User: The target is an HMA domain-containing protein from Pseudomonadota, possibly just one domain of it: MSETLDVKVEGMSCGGCSSRLEKALLEIPGVTDVKASHETGDVRVTTDGAAVPRAALETVIEETGFDIARG

The starting binder is an antibody Fv: VH: EVQLVQSGAEVKKPGSSVKVSCKASGGTFKNYPISWVRQAPGQGLEWMGVIFPLRGTANYAQKFQGRVTITADESTSTAYMELSSLRSEDTAVYYCARDDEPKRPTNLFYWGQGTLVTVSS VL: NFMLTQPHSVSESPGKTVTISCTRSSGSKKIYLVQWYQQRPGSAPTTVIYEDDKRPSGVPDRFSGSIDSSSNSASLTISGLKTEDEADYYCQSYNFSQRTSVFGGGTKLTVL

Where does it sit?

Advisor: The structures and outcomes here are all computed, with no experimental confirmation. Numbering is sequential along each chain.

The site is mostly helical. Target R20, K23, A24, L26 and E27 face the light chain. Target E62, E63 and D67 form an acidic patch met by heavy CDR2 and CDR3, while light CDR3 spans both regions.

User: What happens with heavy F to R at position 52?

Advisor: Heavy F52, in CDR2, rests against target E63. The mutation is predicted to strengthen binding and becomes the running best. The arginine forms a salt bridge with E63, and light Y94 also packs against that glutamate. A positive side chain probably suits this carboxylate better than an aromatic ring does.

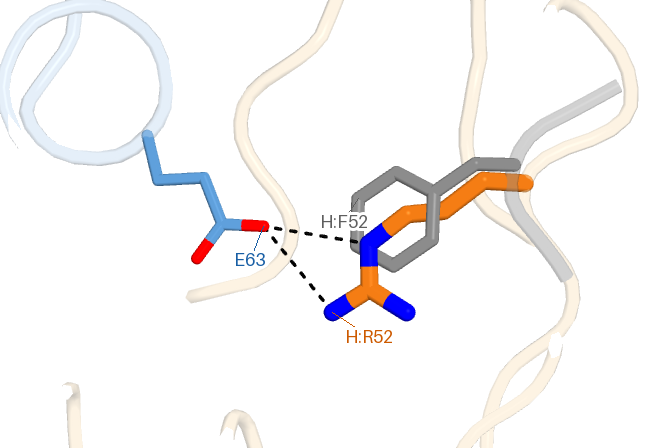
Heavy F to R at position 52, with the old side chain gray, the new one orange and target E63 blue. Here and below, any dashes link polar atoms that lie close in one sampled model; the text goes by what most predictions agree on, which may be fewer bonds.

User: And light K to W at position 29 with D to Q at position 52?

Advisor: Light K29 in CDR1 grazes target L26 and E27, and light D52 in CDR2 grazes target R20. This variant ranks far worse and is dropped. The tryptophan lies against target E27, the glutamine brushes target K23, and light Y32 loses its contacts with target A24 and E27. Either lost charge complementarity or added bulk could be responsible.

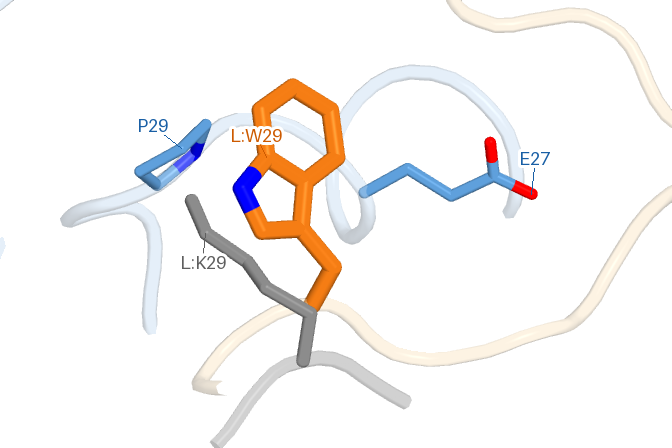
Light K to W at position 29 near target E27 and P29, with the old binder laid onto the new pose.

User: What about light N to G at position 95 with F to Y at position 96?

Advisor: Both are in CDR3. Light N95 skims target E27, while light F96 lies across target A24, E27, V60, E63 and T64, with a backbone hydrogen bond to E27. The pair outperforms the running best in silico and is carried forward.

The tyrosine keeps that packing without the hydrogen bond, and the glycine still skims E27. Heavy K103 gains a hydrogen bond to the target F66 backbone, and light L33 meets target K23. Glycine may let the loop settle differently, but neither mutation can be credited alone.

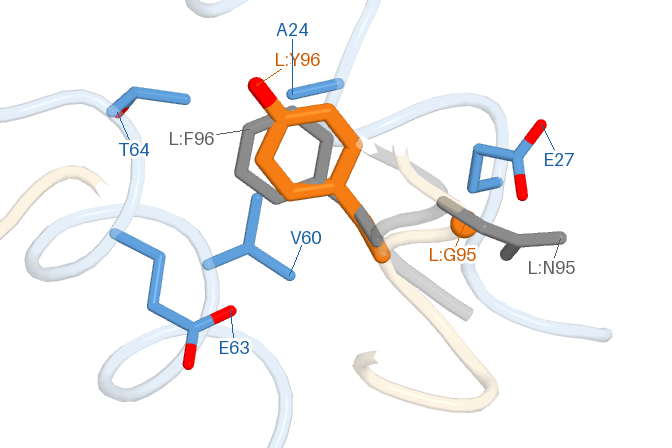
Light N to G at position 95 and F to Y at position 96, with target A24, E27, V60, E63 and T64.

User: How about light K to D at position 29 with Y to R at position 96?

Advisor: Light K29 now hydrogen-bonds to the target E27 backbone, and light Y96 covers the patch around target A24 and V60. The pair is predicted to weaken binding greatly and is discarded. No reliable pose emerges. Aspartate might repel target E27, and arginine may fit the partly nonpolar patch poorly.

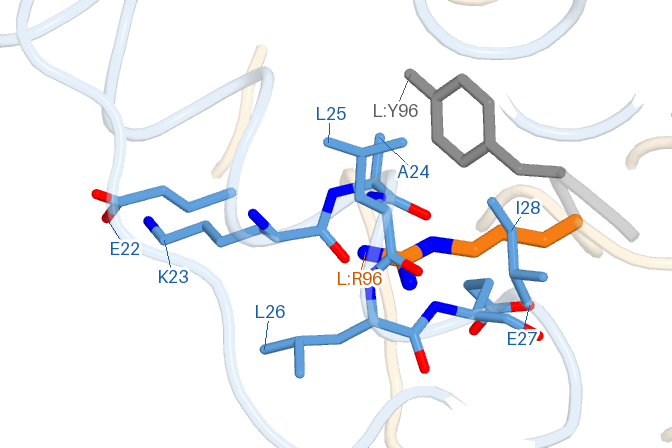
Light Y to R at position 96, laid onto the earlier pose beside target E22 through I28.

User: And light E to W at position 51 with Y to F at position 96?

Advisor: Light E51, in CDR2, packs against target R20 and forms a salt bridge with it, while light Y96 covers its usual patch. The variant ranks far worse, cannot be placed confidently and is not kept. Since earlier designs accommodate phenylalanine at light 96, replacing the glutamate with a bulky neutral ring is the likelier cause.

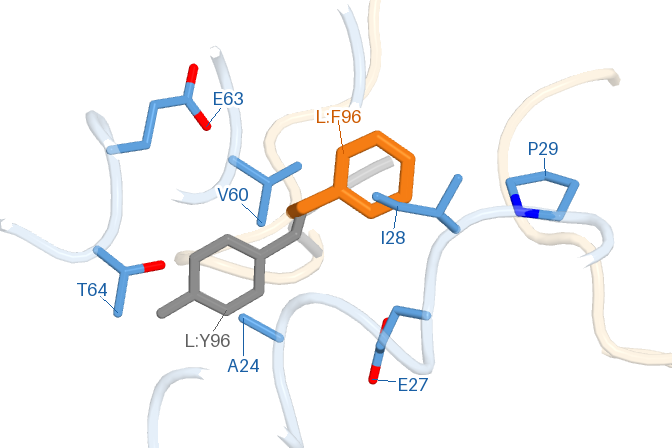
Light Y to F at position 96 among target residues including A24, E27, V60 and T64.

User: What of heavy R to N at position 104 with light E to A at position 51?

Advisor: Heavy R104, in CDR3, lies against target T64 and G65, near the like charge of target R20, which pairs with light E51. This variant underperforms badly in silico, leaving the running best unchanged. Its pose is uncertain. Any relief from repulsion is perhaps outweighed by losing the salt bridge, the arginine's packing or both.

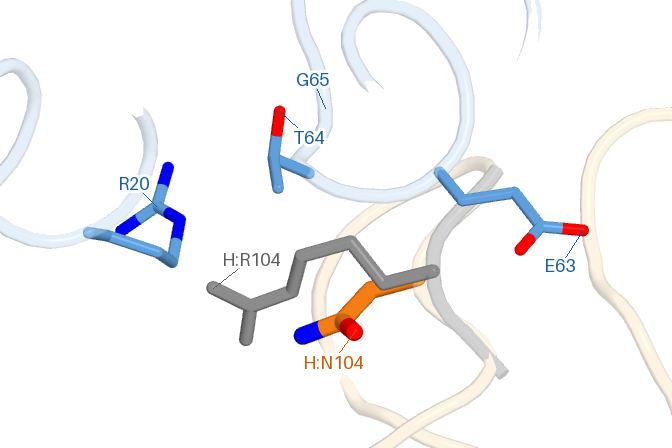
Heavy R to N at position 104, laid onto the earlier pose near target R20, E63, T64 and G65.

User: What does light Y to R at position 94 do?

Advisor: Light Y94, in CDR3, packs against target E63 and hydrogen-bonds to it. Predicted binding weakens sharply, no dependable pose is found, and the tyrosine stays. Heavy R52 and light R99 already pair with that glutamate, so another arginine may crowd positive charges while removing a useful ring.

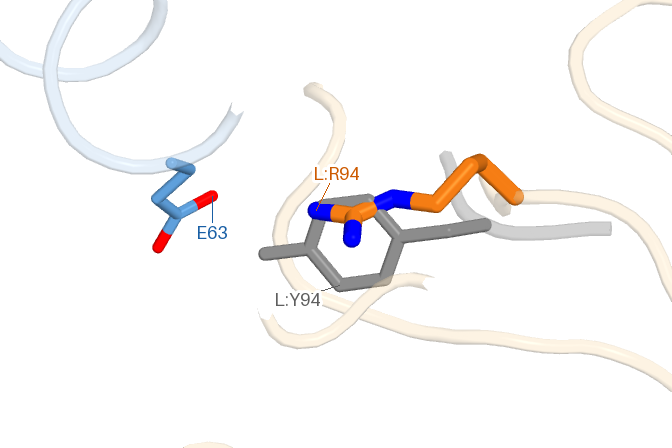
Light Y to R at position 94, laid onto the earlier pose beside target E63.

User: And light Y to R at position 32 with R to Y at position 99?

Advisor: Light Y32 in CDR1 leans on target K23. Light R99 in CDR3 touches target T59 and forms a salt bridge with target E63. The variant ranks far worse and is set aside, with no trustworthy pose. It plausibly suffers from placing a positive charge by K23, removing one from E63, or both.

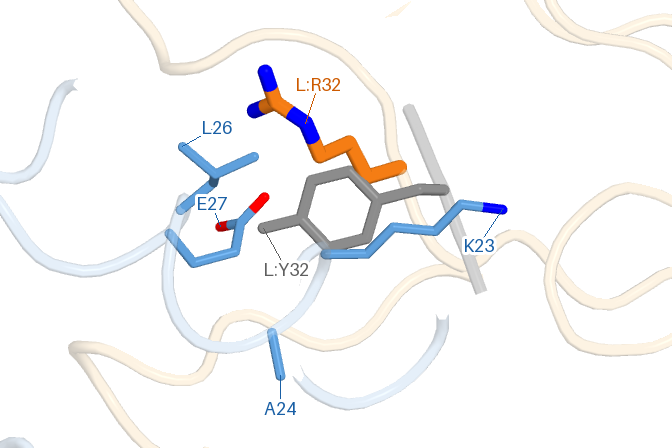
Light Y to R at position 32 near target K23, A24, L26 and E27.

User: How about heavy F to H at position 109 with light Y to S at position 32?

Advisor: Heavy F109, in CDR3, has no persistent target contact, and light Y32 leans on target K23. This pair ranks better and becomes the running best. The serine still touches K23, the histidine makes no lasting contact, and heavy K103 gains packing against target G65. Light 32 evidently needs no large ring, but the contacts do not clearly explain the gain or assign it to either mutation.

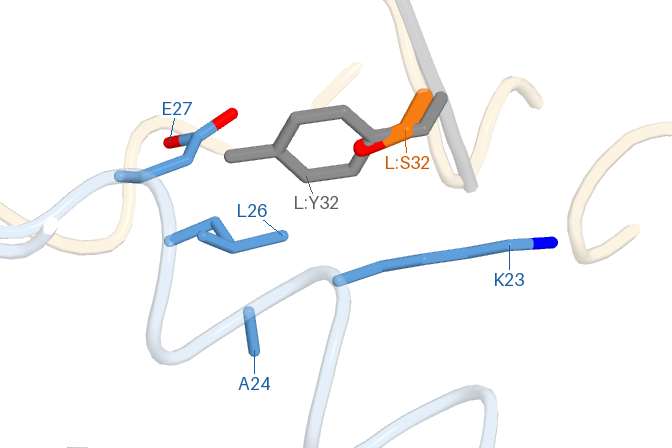
Light Y to S at position 32 near target K23, A24, L26 and E27.

User: What about light R to N at position 99?

Advisor: Light R99 still touches target T59 and pairs with target E63. The mutation is predicted to weaken binding greatly and is rejected. Asparagine only just reaches E63, and light Y94 loses its packing there. Arginine's length and charge both seem useful, which also fits the earlier variant with tyrosine here.

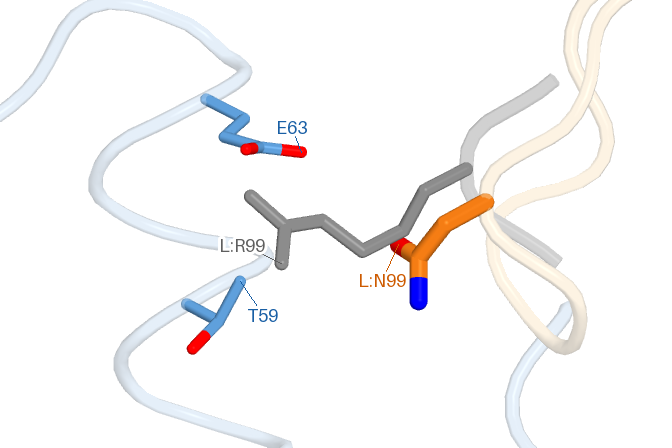
Light R to N at position 99 beside target T59 and E63.

User: And light Y to F at position 96 alone?

Advisor: Light Y96 covers target A24, E27, V60, E63 and T64, now with a backbone hydrogen bond to E27. The variant ranks about the same, so the running best keeps tyrosine. Phenylalanine retains the packing without that bond. The hydroxyl thus looks dispensable, pointing to light G95 in the earlier gain and light W51 in the earlier loss, although the background has since changed.

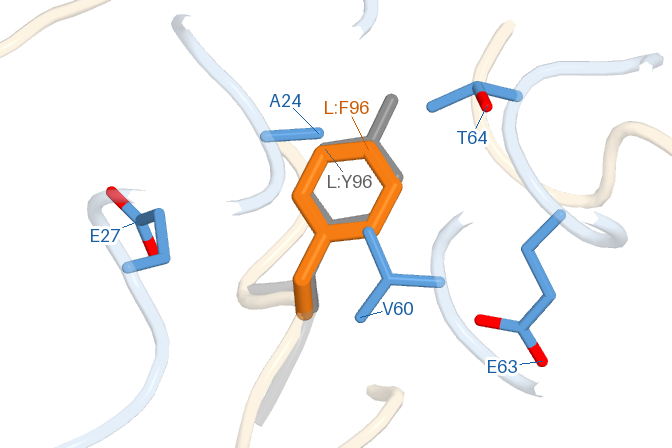
Light Y to F at position 96 with target A24, E27, V60, E63 and T64.

User: What happens with light S to Y at position 32 and Y to L at position 96?

Advisor: Light S32 touches target K23, and light Y96 spans the patch around target A24 and V60. The pair underperforms heavily in silico, lacks a reliable pose and is dropped. Earlier designs dock with tyrosine at light 32, so I suspect leucine cannot replace the broad ring at light 96, though the reversion may contribute.

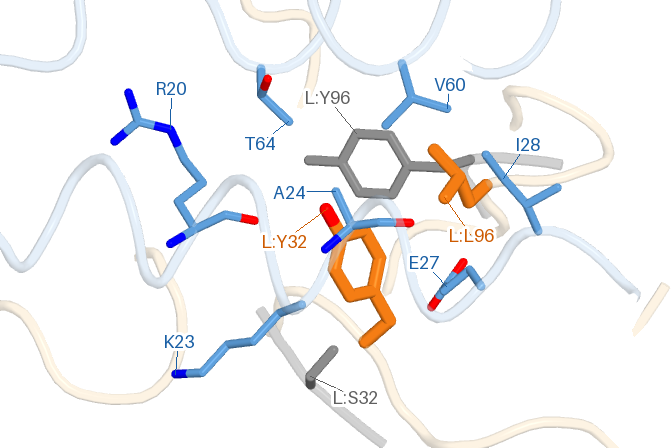
Light S to Y at position 32 and Y to L at position 96, laid onto the earlier pose near target K23, A24, E27 and V60.

User: How about heavy K to Q at position 103 with R to H at position 104?

Advisor: Heavy K103 packs against target E62 and G65, hydrogen-bonds to the target F66 backbone and forms a salt bridge with target D67. Heavy R104 lies on target T64 and G65, near R20. The variant ranks far worse and is not retained.

The glutamine keeps only the G65 contact. The histidine touches target T64 and R20, hydrogen-bonding to the latter, and heavy E101 also pairs with R20. These gains apparently cannot replace the lost interactions.

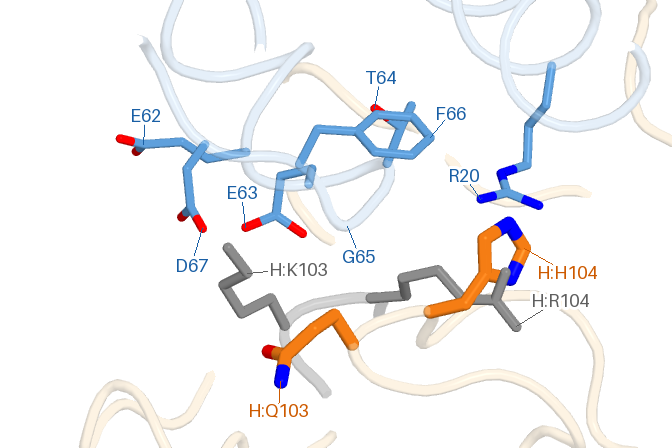
Heavy K to Q at position 103 and R to H at position 104, with target R20 and E62 through D67.

User: And heavy K to Q at position 103 alone?

Advisor: The lysine starts with the same contacts to target E62, G65, F66 and D67. Predicted binding is much weaker, so it stays. Glutamine again touches only G65, and heavy R104 loses its packing. New salt bridges from heavy R55 to target D67 and heavy E101 to target R20 do not compensate. This isolates the lysine's importance, probably because its charged tip holds both a carboxylate and a backbone carbonyl.

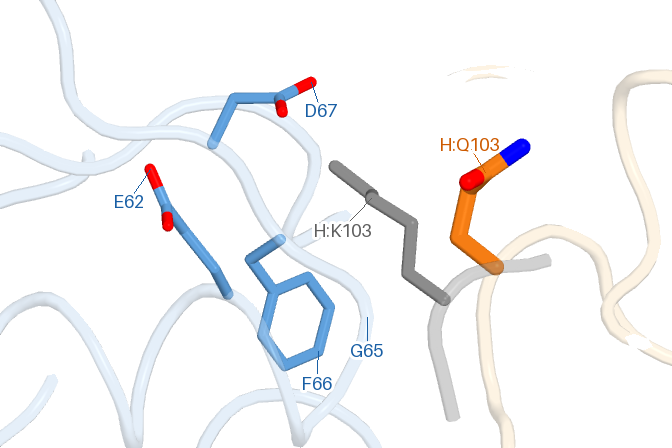
Heavy K to Q at position 103 with target E62, G65, F66 and D67.

User: What of light S to D at position 32 with L to I at position 33?

Advisor: Light S32 touches target K23, while light L33 rests on target R20, K23 and A24. The pair falls far below the running best in silico and is discarded. Aspartate touches K23 without forming a salt bridge, isoleucine reaches only R20, and light R24 loses its salt bridge to target E27. Isoleucine's branching near the backbone may spoil the fit, or the added negative charge may disturb the loop.

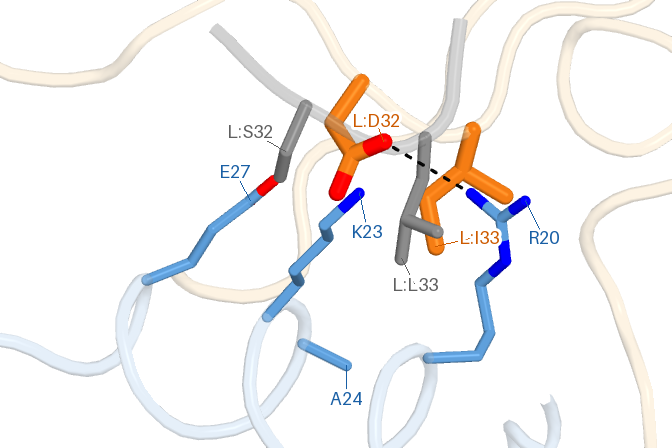
Light S to D at position 32 and L to I at position 33, with target R20, K23, A24 and E27.

User: And light Y to D at position 94 with G to R at position 95?

Advisor: Light Y94 packs against and hydrogen-bonds to target E63, and light G95 skims target E27. This variant ranks far worse and is not kept. Its placement is uncertain, but aspartate would likely repel E63, and arginine might restrict a loop shape that glycine allows.

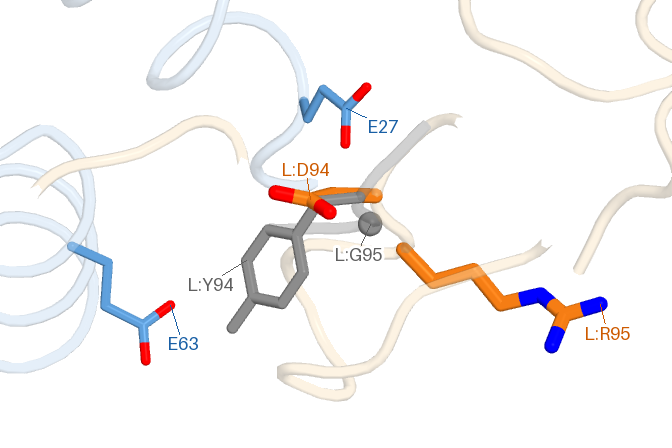
Light Y to D at position 94 and G to R at position 95, laid onto the earlier pose near target E27 and E63.

User: Which design is best overall?

Advisor: It carries heavy R52 and H109 with light S32, G95 and Y96, ranks far better than the start and has a confidently predicted interface: VH: EVQLVQSGAEVKKPGSSVKVSCKASGGTFKNYPISWVRQAPGQGLEWMGVIRPLRGTANYAQKFQGRVTITADESTSTAYMELSSLRSEDTAVYYCARDDEPKRPTNLHYWGQGTLVTVSS VL: NFMLTQPHSVSESPGKTVTISCTRSSGSKKISLVQWYQQRPGSAPTTVIYEDDKRPSGVPDRFSGSIDSSSNSASLTISGLKTEDEADYYCQSYGYSQRTSVFGGGTKLTVL

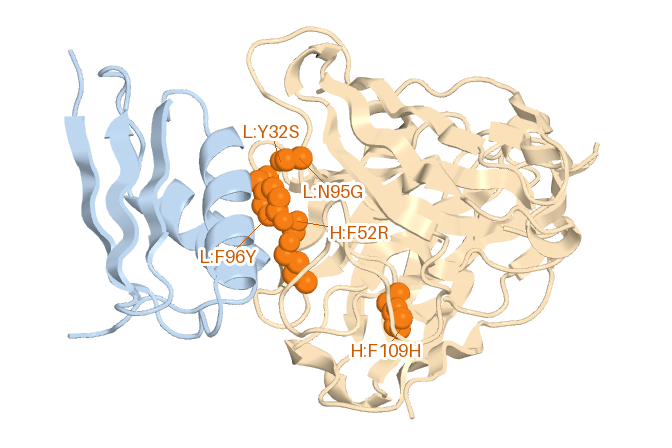
The final complex, with the target pale blue, the binder pale orange and side chains that differ from the start as orange spheres.

User: What does this target want from a binder?

Advisor: The predictions favor long positive side chains at the acidic patch: heavy R52 and light R99 at target E63, and heavy K103 at target D67 and the neighboring backbone. Heavy R55 pairs with target E62 but is untested. They also favor tyrosine at light 94, and either tyrosine or phenylalanine at light 96 across target A24, V60 and T64.

Less certainly, since the evidence comes from paired mutations, they favor acidic light E51 and D52 facing target R20 and K23, light K29 near target E27, leucine at light 33, and small residues at light 32 and 95.

They disfavor neutral amides at heavy 103 or light 99, arginine at light 94 despite the nearby acid, and probably any loss of the ring at light 96 or the charge at light 51.